Researcher: The target is an archaeal protein of the 6-pyruvoyl tetrahydropterin synthase family, with this sequence: MEGIDPVRTVEIDGWKLGIRFSSSHLLAHHNKCSRLHGHTYVVKLKVKGGLNDQWMVVDFGELKETLREIISEMDHRLLLPGKSTTMKIELGVDYVEVENEGRFYRIPKEDVLILPVEATTAESLSAYILKRLLQRYPALMDMVEVALGLDEGWGQGAWSVWRGGQ

The starting minibinder is: GEVRPGDPLVFETIFRGPEDDANIEALISDLLEFVEEYAEQRGKEPFATLDPDPDVPPDEDGNDLYVLRIYLRKTRQ

Backbone model:
Amino acid sequence: MEGIDPVRTVEIDGWKLGIRFSSSHLLAHHNKCSRLHGHTYVVKLKVKGGLNDQWMVVDFGELKETLREIISEMDHRLLLPGKSTTMKIELGVDYVEVENEGRFYRIPKEDVLILPVEATTAESLSAYILKRLLQRYPALMDMVEVALGLDEGWGQGAWSVWRGGQ
Amino acid sequence: GEVRPGDPLVFETIFRGPEDDANIEALISDLLEFVEEYAEQRGKEPFATLDPDPDVPPDEDGNDLYVLRIYLRKTRQ
């Protein structure tokens, strides 16, 4: 009978650590959420893997820094889904124009971030952030599991999960 | 697609959406492209499955909760 499992789970709780960002967005094909509105998003992360030669699953400092860099691009921005097939997004010289569900907006270009996503739901954003994390920190791709949670408020959010290794 | 015994699951995410949401196809294509290099390094191909979660009722707009999974499979010879 083995006494210790060589695989461990570590976590980063953005609620406690302030790993969060505030953004506005709007959704296509949604009752209330098709109107312009915003959330404070909080990132949570769980990493499951074996211990390295320093007896860590992953360096928390590097992980936190990478997460903060990714989300800082999104903070205080209107997030628009650049791959949307239903939202009309047009770039002007100094502004971005958006038409969604019959509503029209014109926003200063510097206040907008166009993401390569199909929608700006918590589900799609969690997948996007996880993908960016794996791209910027490739060692995570070899972990047994990397689960990224994105909360849009207390008690509600979405998770995306990578399972690597072997 | 069809999952076979031993096909590793490498990416999983959920979303709410209309049954025929064209944005789902774009998400699937993007994730398959993202996983492609990882799969090739292991001599495999990525493929996706999309299933509604039968235990979660539709939301107020009638949208099901879907689970999108990316697996790796061996290239057929």

How does it sit?

Modeller: All structures and outcomes here are computed predictions, unconfirmed by experiment. The binder's first strand pairs with a target strand, V10 and E12 making backbone hydrogen bonds to the target's R163 and V161. Binder F11 rests against the target's A127, L130 and S160. Along the binder's first helix, N23, A26 and L27 meet the target's E118, D30 forms salt bridges with its K83 and K131, and F34 and Y38 cover a largely hydrophobic patch including its L134, M141 and W162. This design is our first template, the running best against which each round is compared.

Researcher: What does V10A/A22H do?

Modeller: It ranks worse. In the template, V10 leans on the target's W162, while loop residue A22 only grazes its T85. Alanine offers the tryptophan less surface, and histidine adds bulk to the loop. Either might matter, but the variant cannot be placed reliably, so its contacts are unknown.

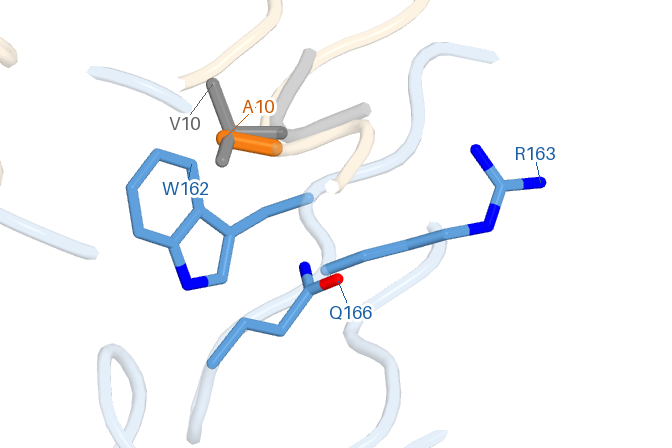
V10A beside the target's W162, R163 and Q166, with the old side chain gray, the new one orange and target residues blue. Throughout, dashed lines are the polar contacts of just the one model drawn; the discussion ignores those that don't recur across predictions.

Researcher: And F11L/E12A/Y38F?

Modeller: That scores far below the template. The swaps remove the strand's aromatic ring at 11, the charge that pairs E12 with the target's R163, and the hydroxyl of Y38 on the helix. No dependable pose emerges, and the loss cannot be assigned to any one swap.

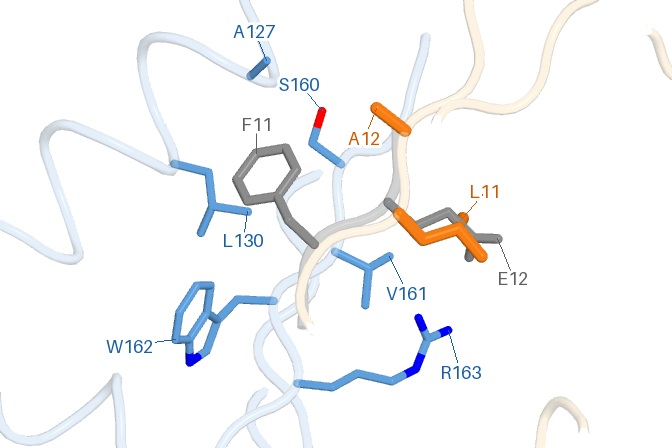
F11L/E12A laid onto the earlier pose, near the target's A127, L130, V161 and R163.

Researcher: How about T13S/F15Y, both on the first strand?

Modeller: The ranking is about level, so the template stays. Serine keeps threonine's hydrogen bond to the target's S160, suggesting that the hydroxyl matters more than the methyl. Y15 loses the contact F15 has with the target's E123, at no evident net cost.

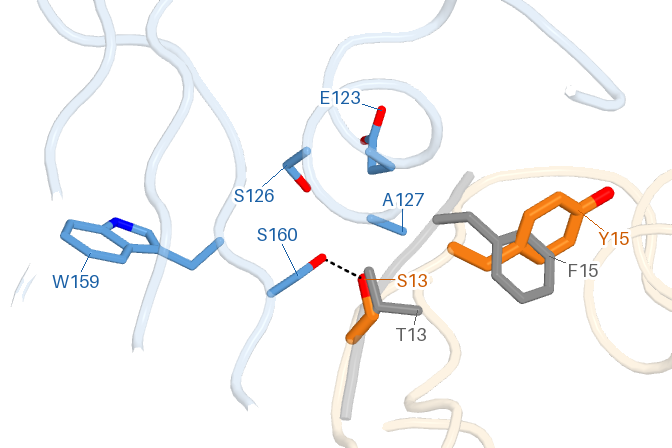
T13S/F15Y with the target's E123, W159 and S160.

Researcher: What comes of V10T/N23A?

Modeller: This pair ranks better and becomes the template. Threonine has valine's branched shape plus a hydroxyl. It gives up the contact with the target's W162, but keeps the strand pairing and adds a hydrogen bond to the backbone of the target's R163. On the helix, A23 only brushes the target's E118, where asparagine sat closer. Binder I14 also gains a backbone bond to the target's W159, and F34 reaches its W162. Longer strand pairing may help, though neither swap is tested alone.

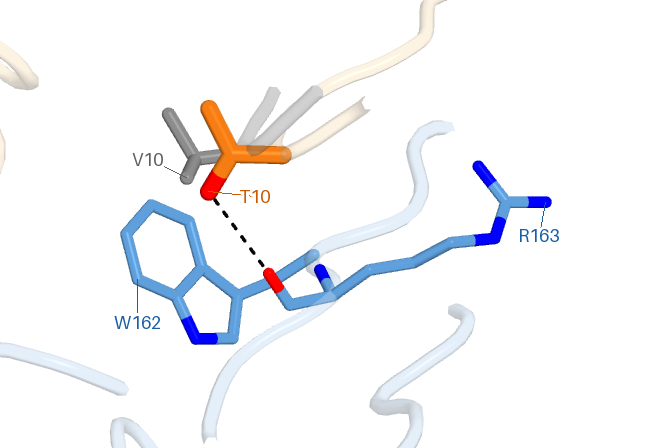
V10T next to the target's W162 and R163.

Researcher: Where does P18L/L31D/F34Y land?

Modeller: Far below the template, with no trustworthy pose. Loop residue P18 has no lasting contact, and L31 lightly touches the target's A127 and K131. F34, however, nestles among the target's K131, L134, Q135 and W162. A hydroxyl there, or a charge at 31, could be costly to bury, and losing proline could loosen the loop.

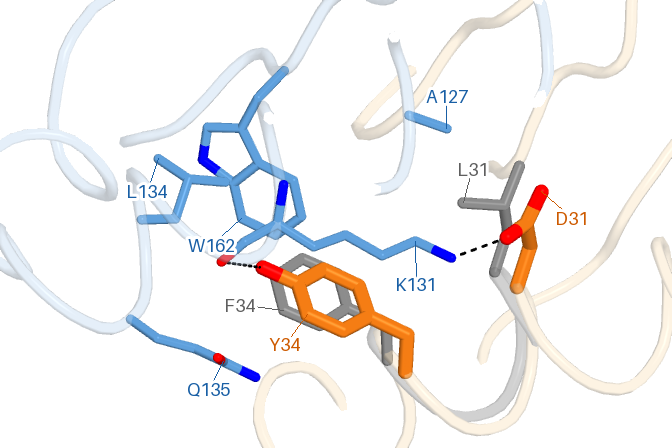
F34Y and L31D near the target's A127, K131, L134 and W162.

Researcher: What about L27V/L31I/R42K, all on the first helix?

Modeller: They rank far worse. In this template L27 lies against the target's E123, L31 is at the margin, and R42 has no consistent partner. Valine and isoleucine branch close to the backbone and suit helices less well than leucine. That may be the cost, but the variant's placement is too uncertain to tell.

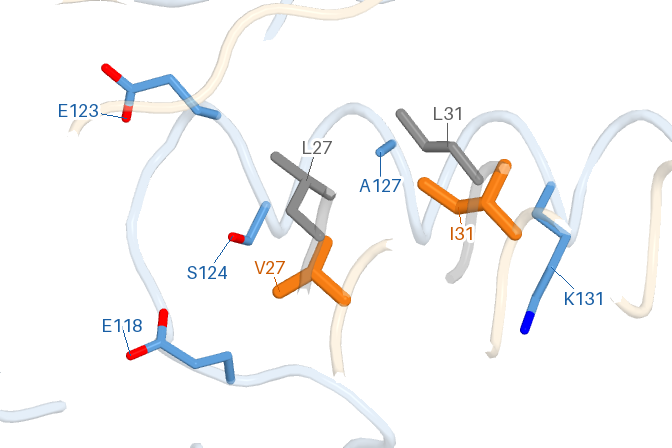
L27V/L31I with the target's E118, E123, A127 and K131.

Researcher: And I14T/F15R/L27I?

Modeller: This also scores far below the template. I14 supplies a backbone bond to the target's W159, while F15 and L27 both touch its E123. Arginine might seem a natural partner for that glutamate, but there is no reliable pose to show a salt bridge. Losing the ring or reshaping position 27 could each contribute.

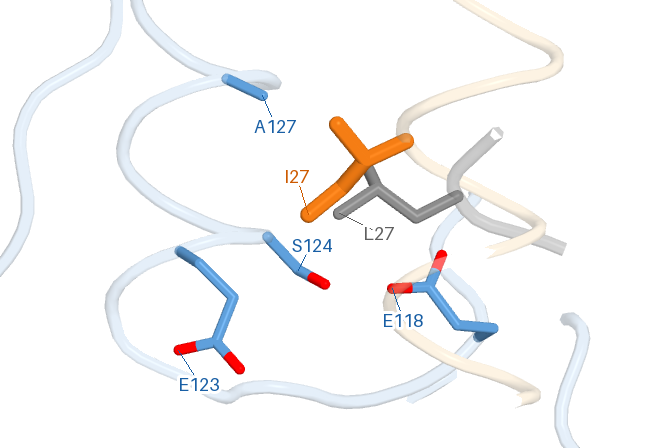
L27I laid onto the earlier pose, beside the target's E118, E123, S124 and A127.

Researcher: What happens with I14S/A22P/L31N?

Modeller: It ranks better, and all three swaps carry forward. The pose shifts. S14 meets the target's E123 in place of the backbone bond to its W159. P22 settles against the target's T85, where alanine had no lasting contact, and binder N31 hydrogen-bonds to the target's K131, which leucine only skimmed. Binder T10 trades its extra hydrogen bond for contact with the target's W162, F15 reaches its E118, and F11 leaves its A127 and L130. Small polar groups plausibly suit these charged neighbours, and proline may steady the loop, but the credit belongs to the set.

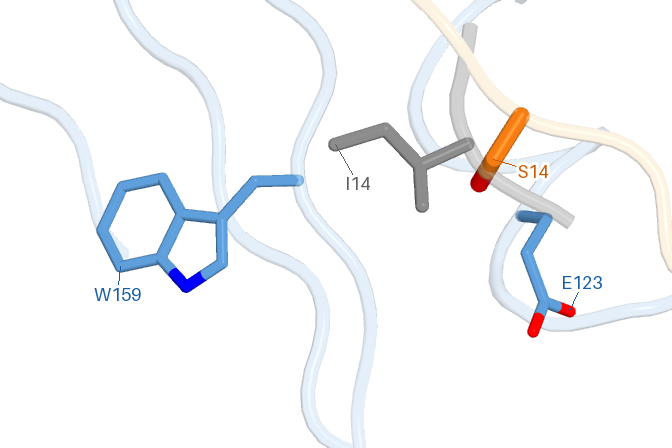
I14S near the target's E123 and W159, with the old binder laid onto the new pose.

Researcher: How does T10F/Y38H fare?

Modeller: Far worse in the ranking, and without a credible pose. T10 and Y38 both touch the target's W162, and Y38 also contacts its M141 and hydrogen-bonds to the backbone of its G165. Phenylalanine may crowd the strand pairing, while the smaller, more polar histidine may cover that patch poorly.

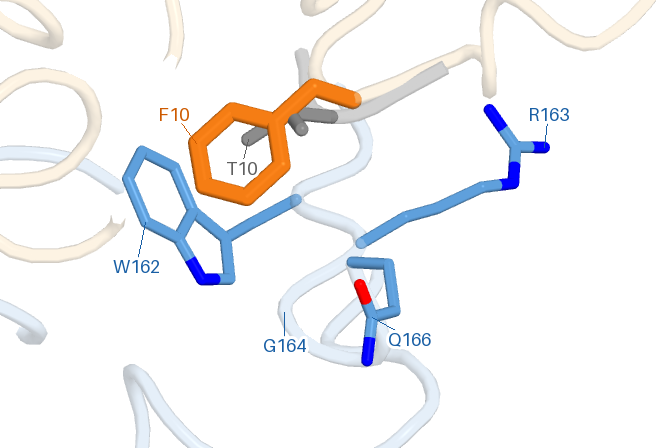
T10F beside the target's W162, R163, G164 and Q166.

Researcher: What of P8R/S14I/A23N?

Modeller: It scores below the template. R8 touches the target's Q166 as proline does, I14 contacts its A158 as well as E123, and N23 keeps E118 while adding hydrogen bonds to its T85. But binder P22 loses the target's T85, F15 loses its E118, L9 loses a backbone bond to its Q166, and D30 sits near the like-charged E118. The new bonds seem not to make up for the disturbance around them.

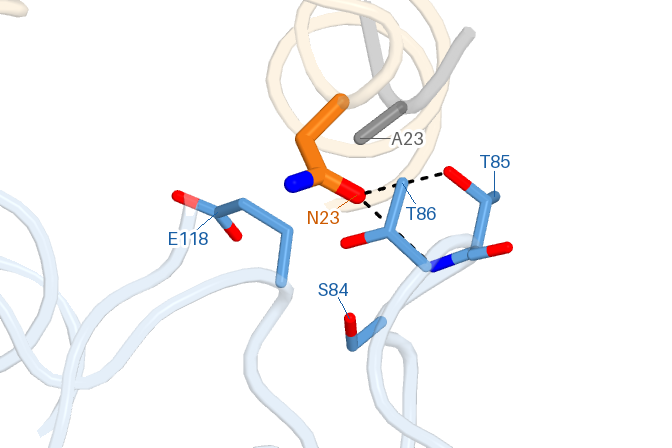
A23N with the target's S84, T85, T86 and E118.

Researcher: And the loop swaps D21L/P22W/N63H?

Modeller: Those rank far worse. H63 keeps asparagine's hydrogen bond to the backbone of the target's H29 and also rests against that residue. However, L21 and W22 find no stable partner, whereas D21 brushes the target's H29 and T85 and P22 sits against T85. Binder F15 also loses the target's E118. Large hydrophobic groups may simply not fit this loop.

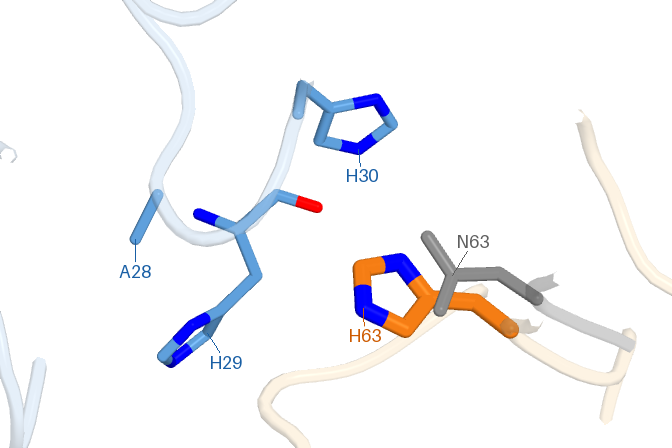
N63H next to the target's A28, H29 and H30.

Researcher: What does F11T/F34E/R42T give?

Modeller: A design scoring far below the template, with its placement unresolved. Binder F11 and F34 both contact the target's W162, and R42 now forms a salt bridge with its D142. The swaps remove both rings and that positive charge, and put a carboxylate where F34 meets the target's L134. Any of these could hurt.

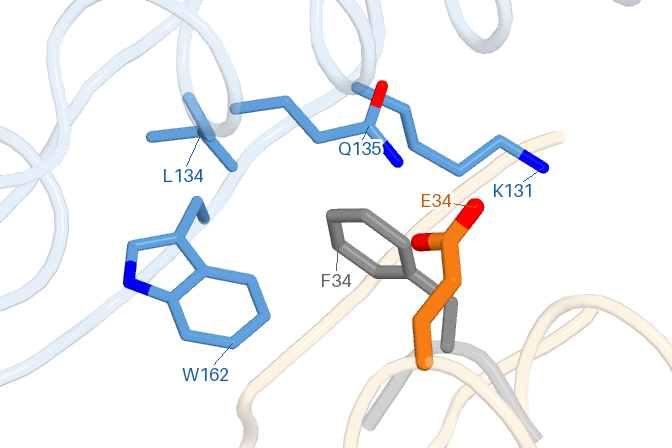
F34E laid onto the earlier pose, among the target's K131, L134, Q135 and W162.

Researcher: How about R42K/L65F?

Modeller: It ranks about the same and is not kept. Lysine preserves the salt bridge to the target's D142, so either positive side chain seems to serve. On the binder's third strand, F65 makes less contact with the target's E123 than leucine does, while binder N63 gains a hydrogen bond to its H30.

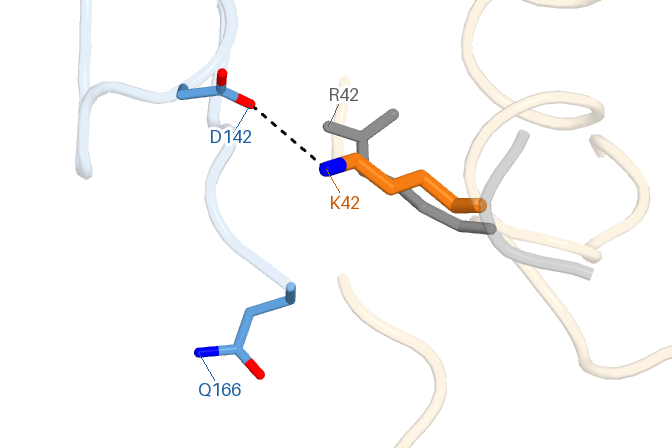
R42K with the target's D142 and Q166.

Researcher: And L9Q/S14V/Y38L?

Modeller: The result ranks far worse and yields no convincing pose. L9 bonds to the target's Q166 through its backbone, which glutamine could in principle do too. Valine puts a nonpolar group where S14 meets the target's E123, and leucine removes the ring lying against its M141 and W162. Those two seem likelier causes, though neither is isolated.

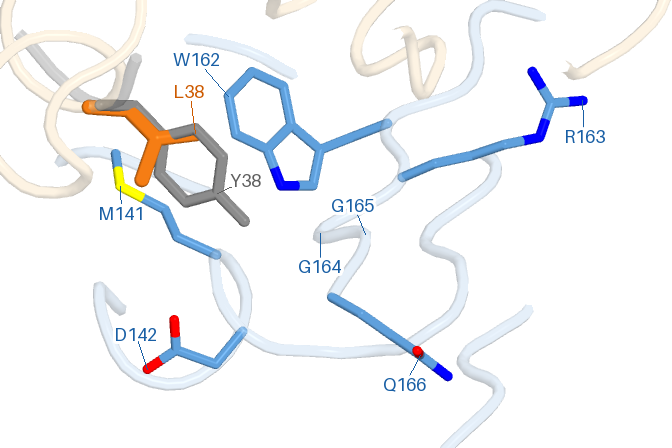
Y38L near the target's M141, W162 and G165.

Researcher: Where does T10V/Y38F/R42N come out?

Modeller: Far below the template, again with no pose to rely on. Valine removes the hydroxyl from position 10 beside the target's W162 and R163. Phenylalanine cannot make Y38's hydrogen bond to the target's G165, and asparagine cannot make R42's salt bridge to its D142. Which loss matters is unclear.

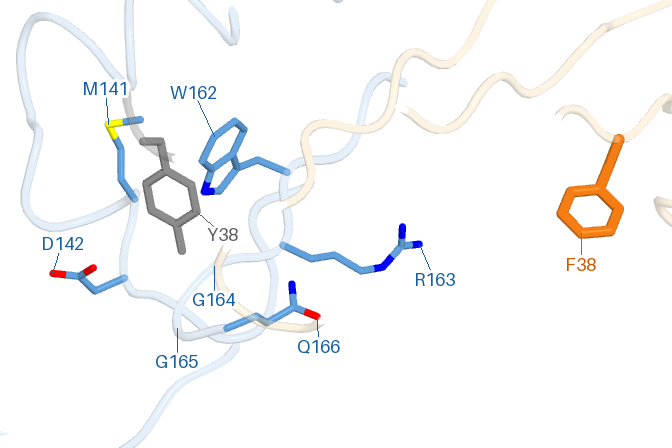
Y38F laid onto the earlier pose, beside the target's M141, D142, W162 and G165.

Researcher: What does F15Y/G17A/Y38F do?

Modeller: It scores above the template and replaces it. Y15 keeps the contact with the target's E118, and A17, like glycine, has no steady partner. F38 loses the bond to the target's G165 but stays against its M141 and W162 and adds G164. Binder N63 gains a hydrogen bond to the target's H30, while L9 loses its Q166 and D30 lies near the like-charged E118. These contacts do not clearly explain the gain. Y38F also appears in two sets that rank far worse, so its companions seem to matter.

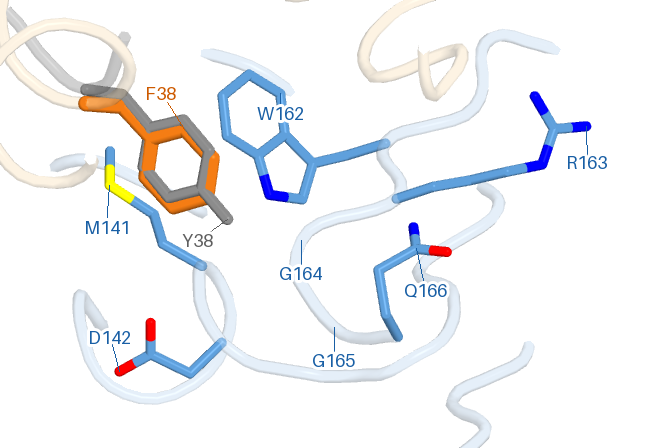
Y38F with the target's M141, W162, G164 and G165.

Researcher: Which design is best overall?

Modeller: That last one, which ranks far better than the start and has a confidently predicted interface. It carries V10T/I14S/F15Y/G17A/A22P/N23A/L31N/Y38F: GEVRPGDPLTFETSYRAPEDDPAIEALISDNLEFVEEFAEQRGKEPFATLDPDPDVPPDEDGNDLYVLRIYLRKTRQ

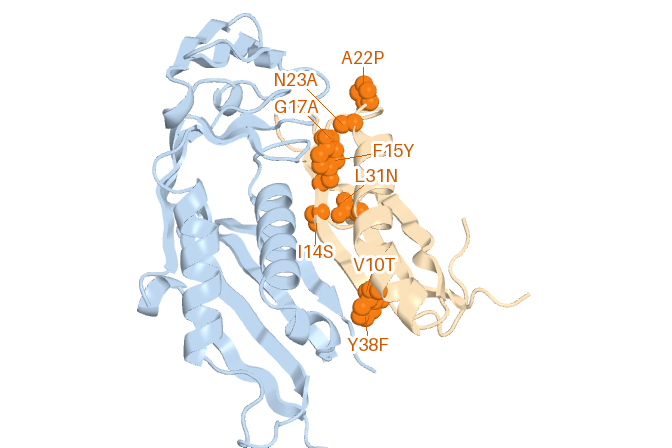
The whole final complex, with the target pale blue, the binder pale orange and side chains that differ from the start as orange spheres.

Researcher: So what does this target want from a binder?

Modeller: The predictions favor a strand paired with the target's V161 and R163, with compact threonine at binder position 10, glutamate at 12 for R163, and a hydroxyl at 13 for S160. They favor aromatic rings at binder positions 11, 34 and 38 around the target's W162, the last two also covering its L134 and M141.

The surrounding contacts are more polar. Binder S14 and R16 meet the target's E123, D30 its K83, binder N31 its K131, and a positive side chain at 42 its D142. Binder Y15, A23 and L27 flank the target's E118, P22 rests on its T85, and D61 and N63 hydrogen-bond to its loop around H30.

The predictions argue against removing those rings or the charge at 42, adding bulk at 10, 21 or 22, and putting valine or isoleucine at 27. Since every swap comes with others, these preferences are inferences from combinations.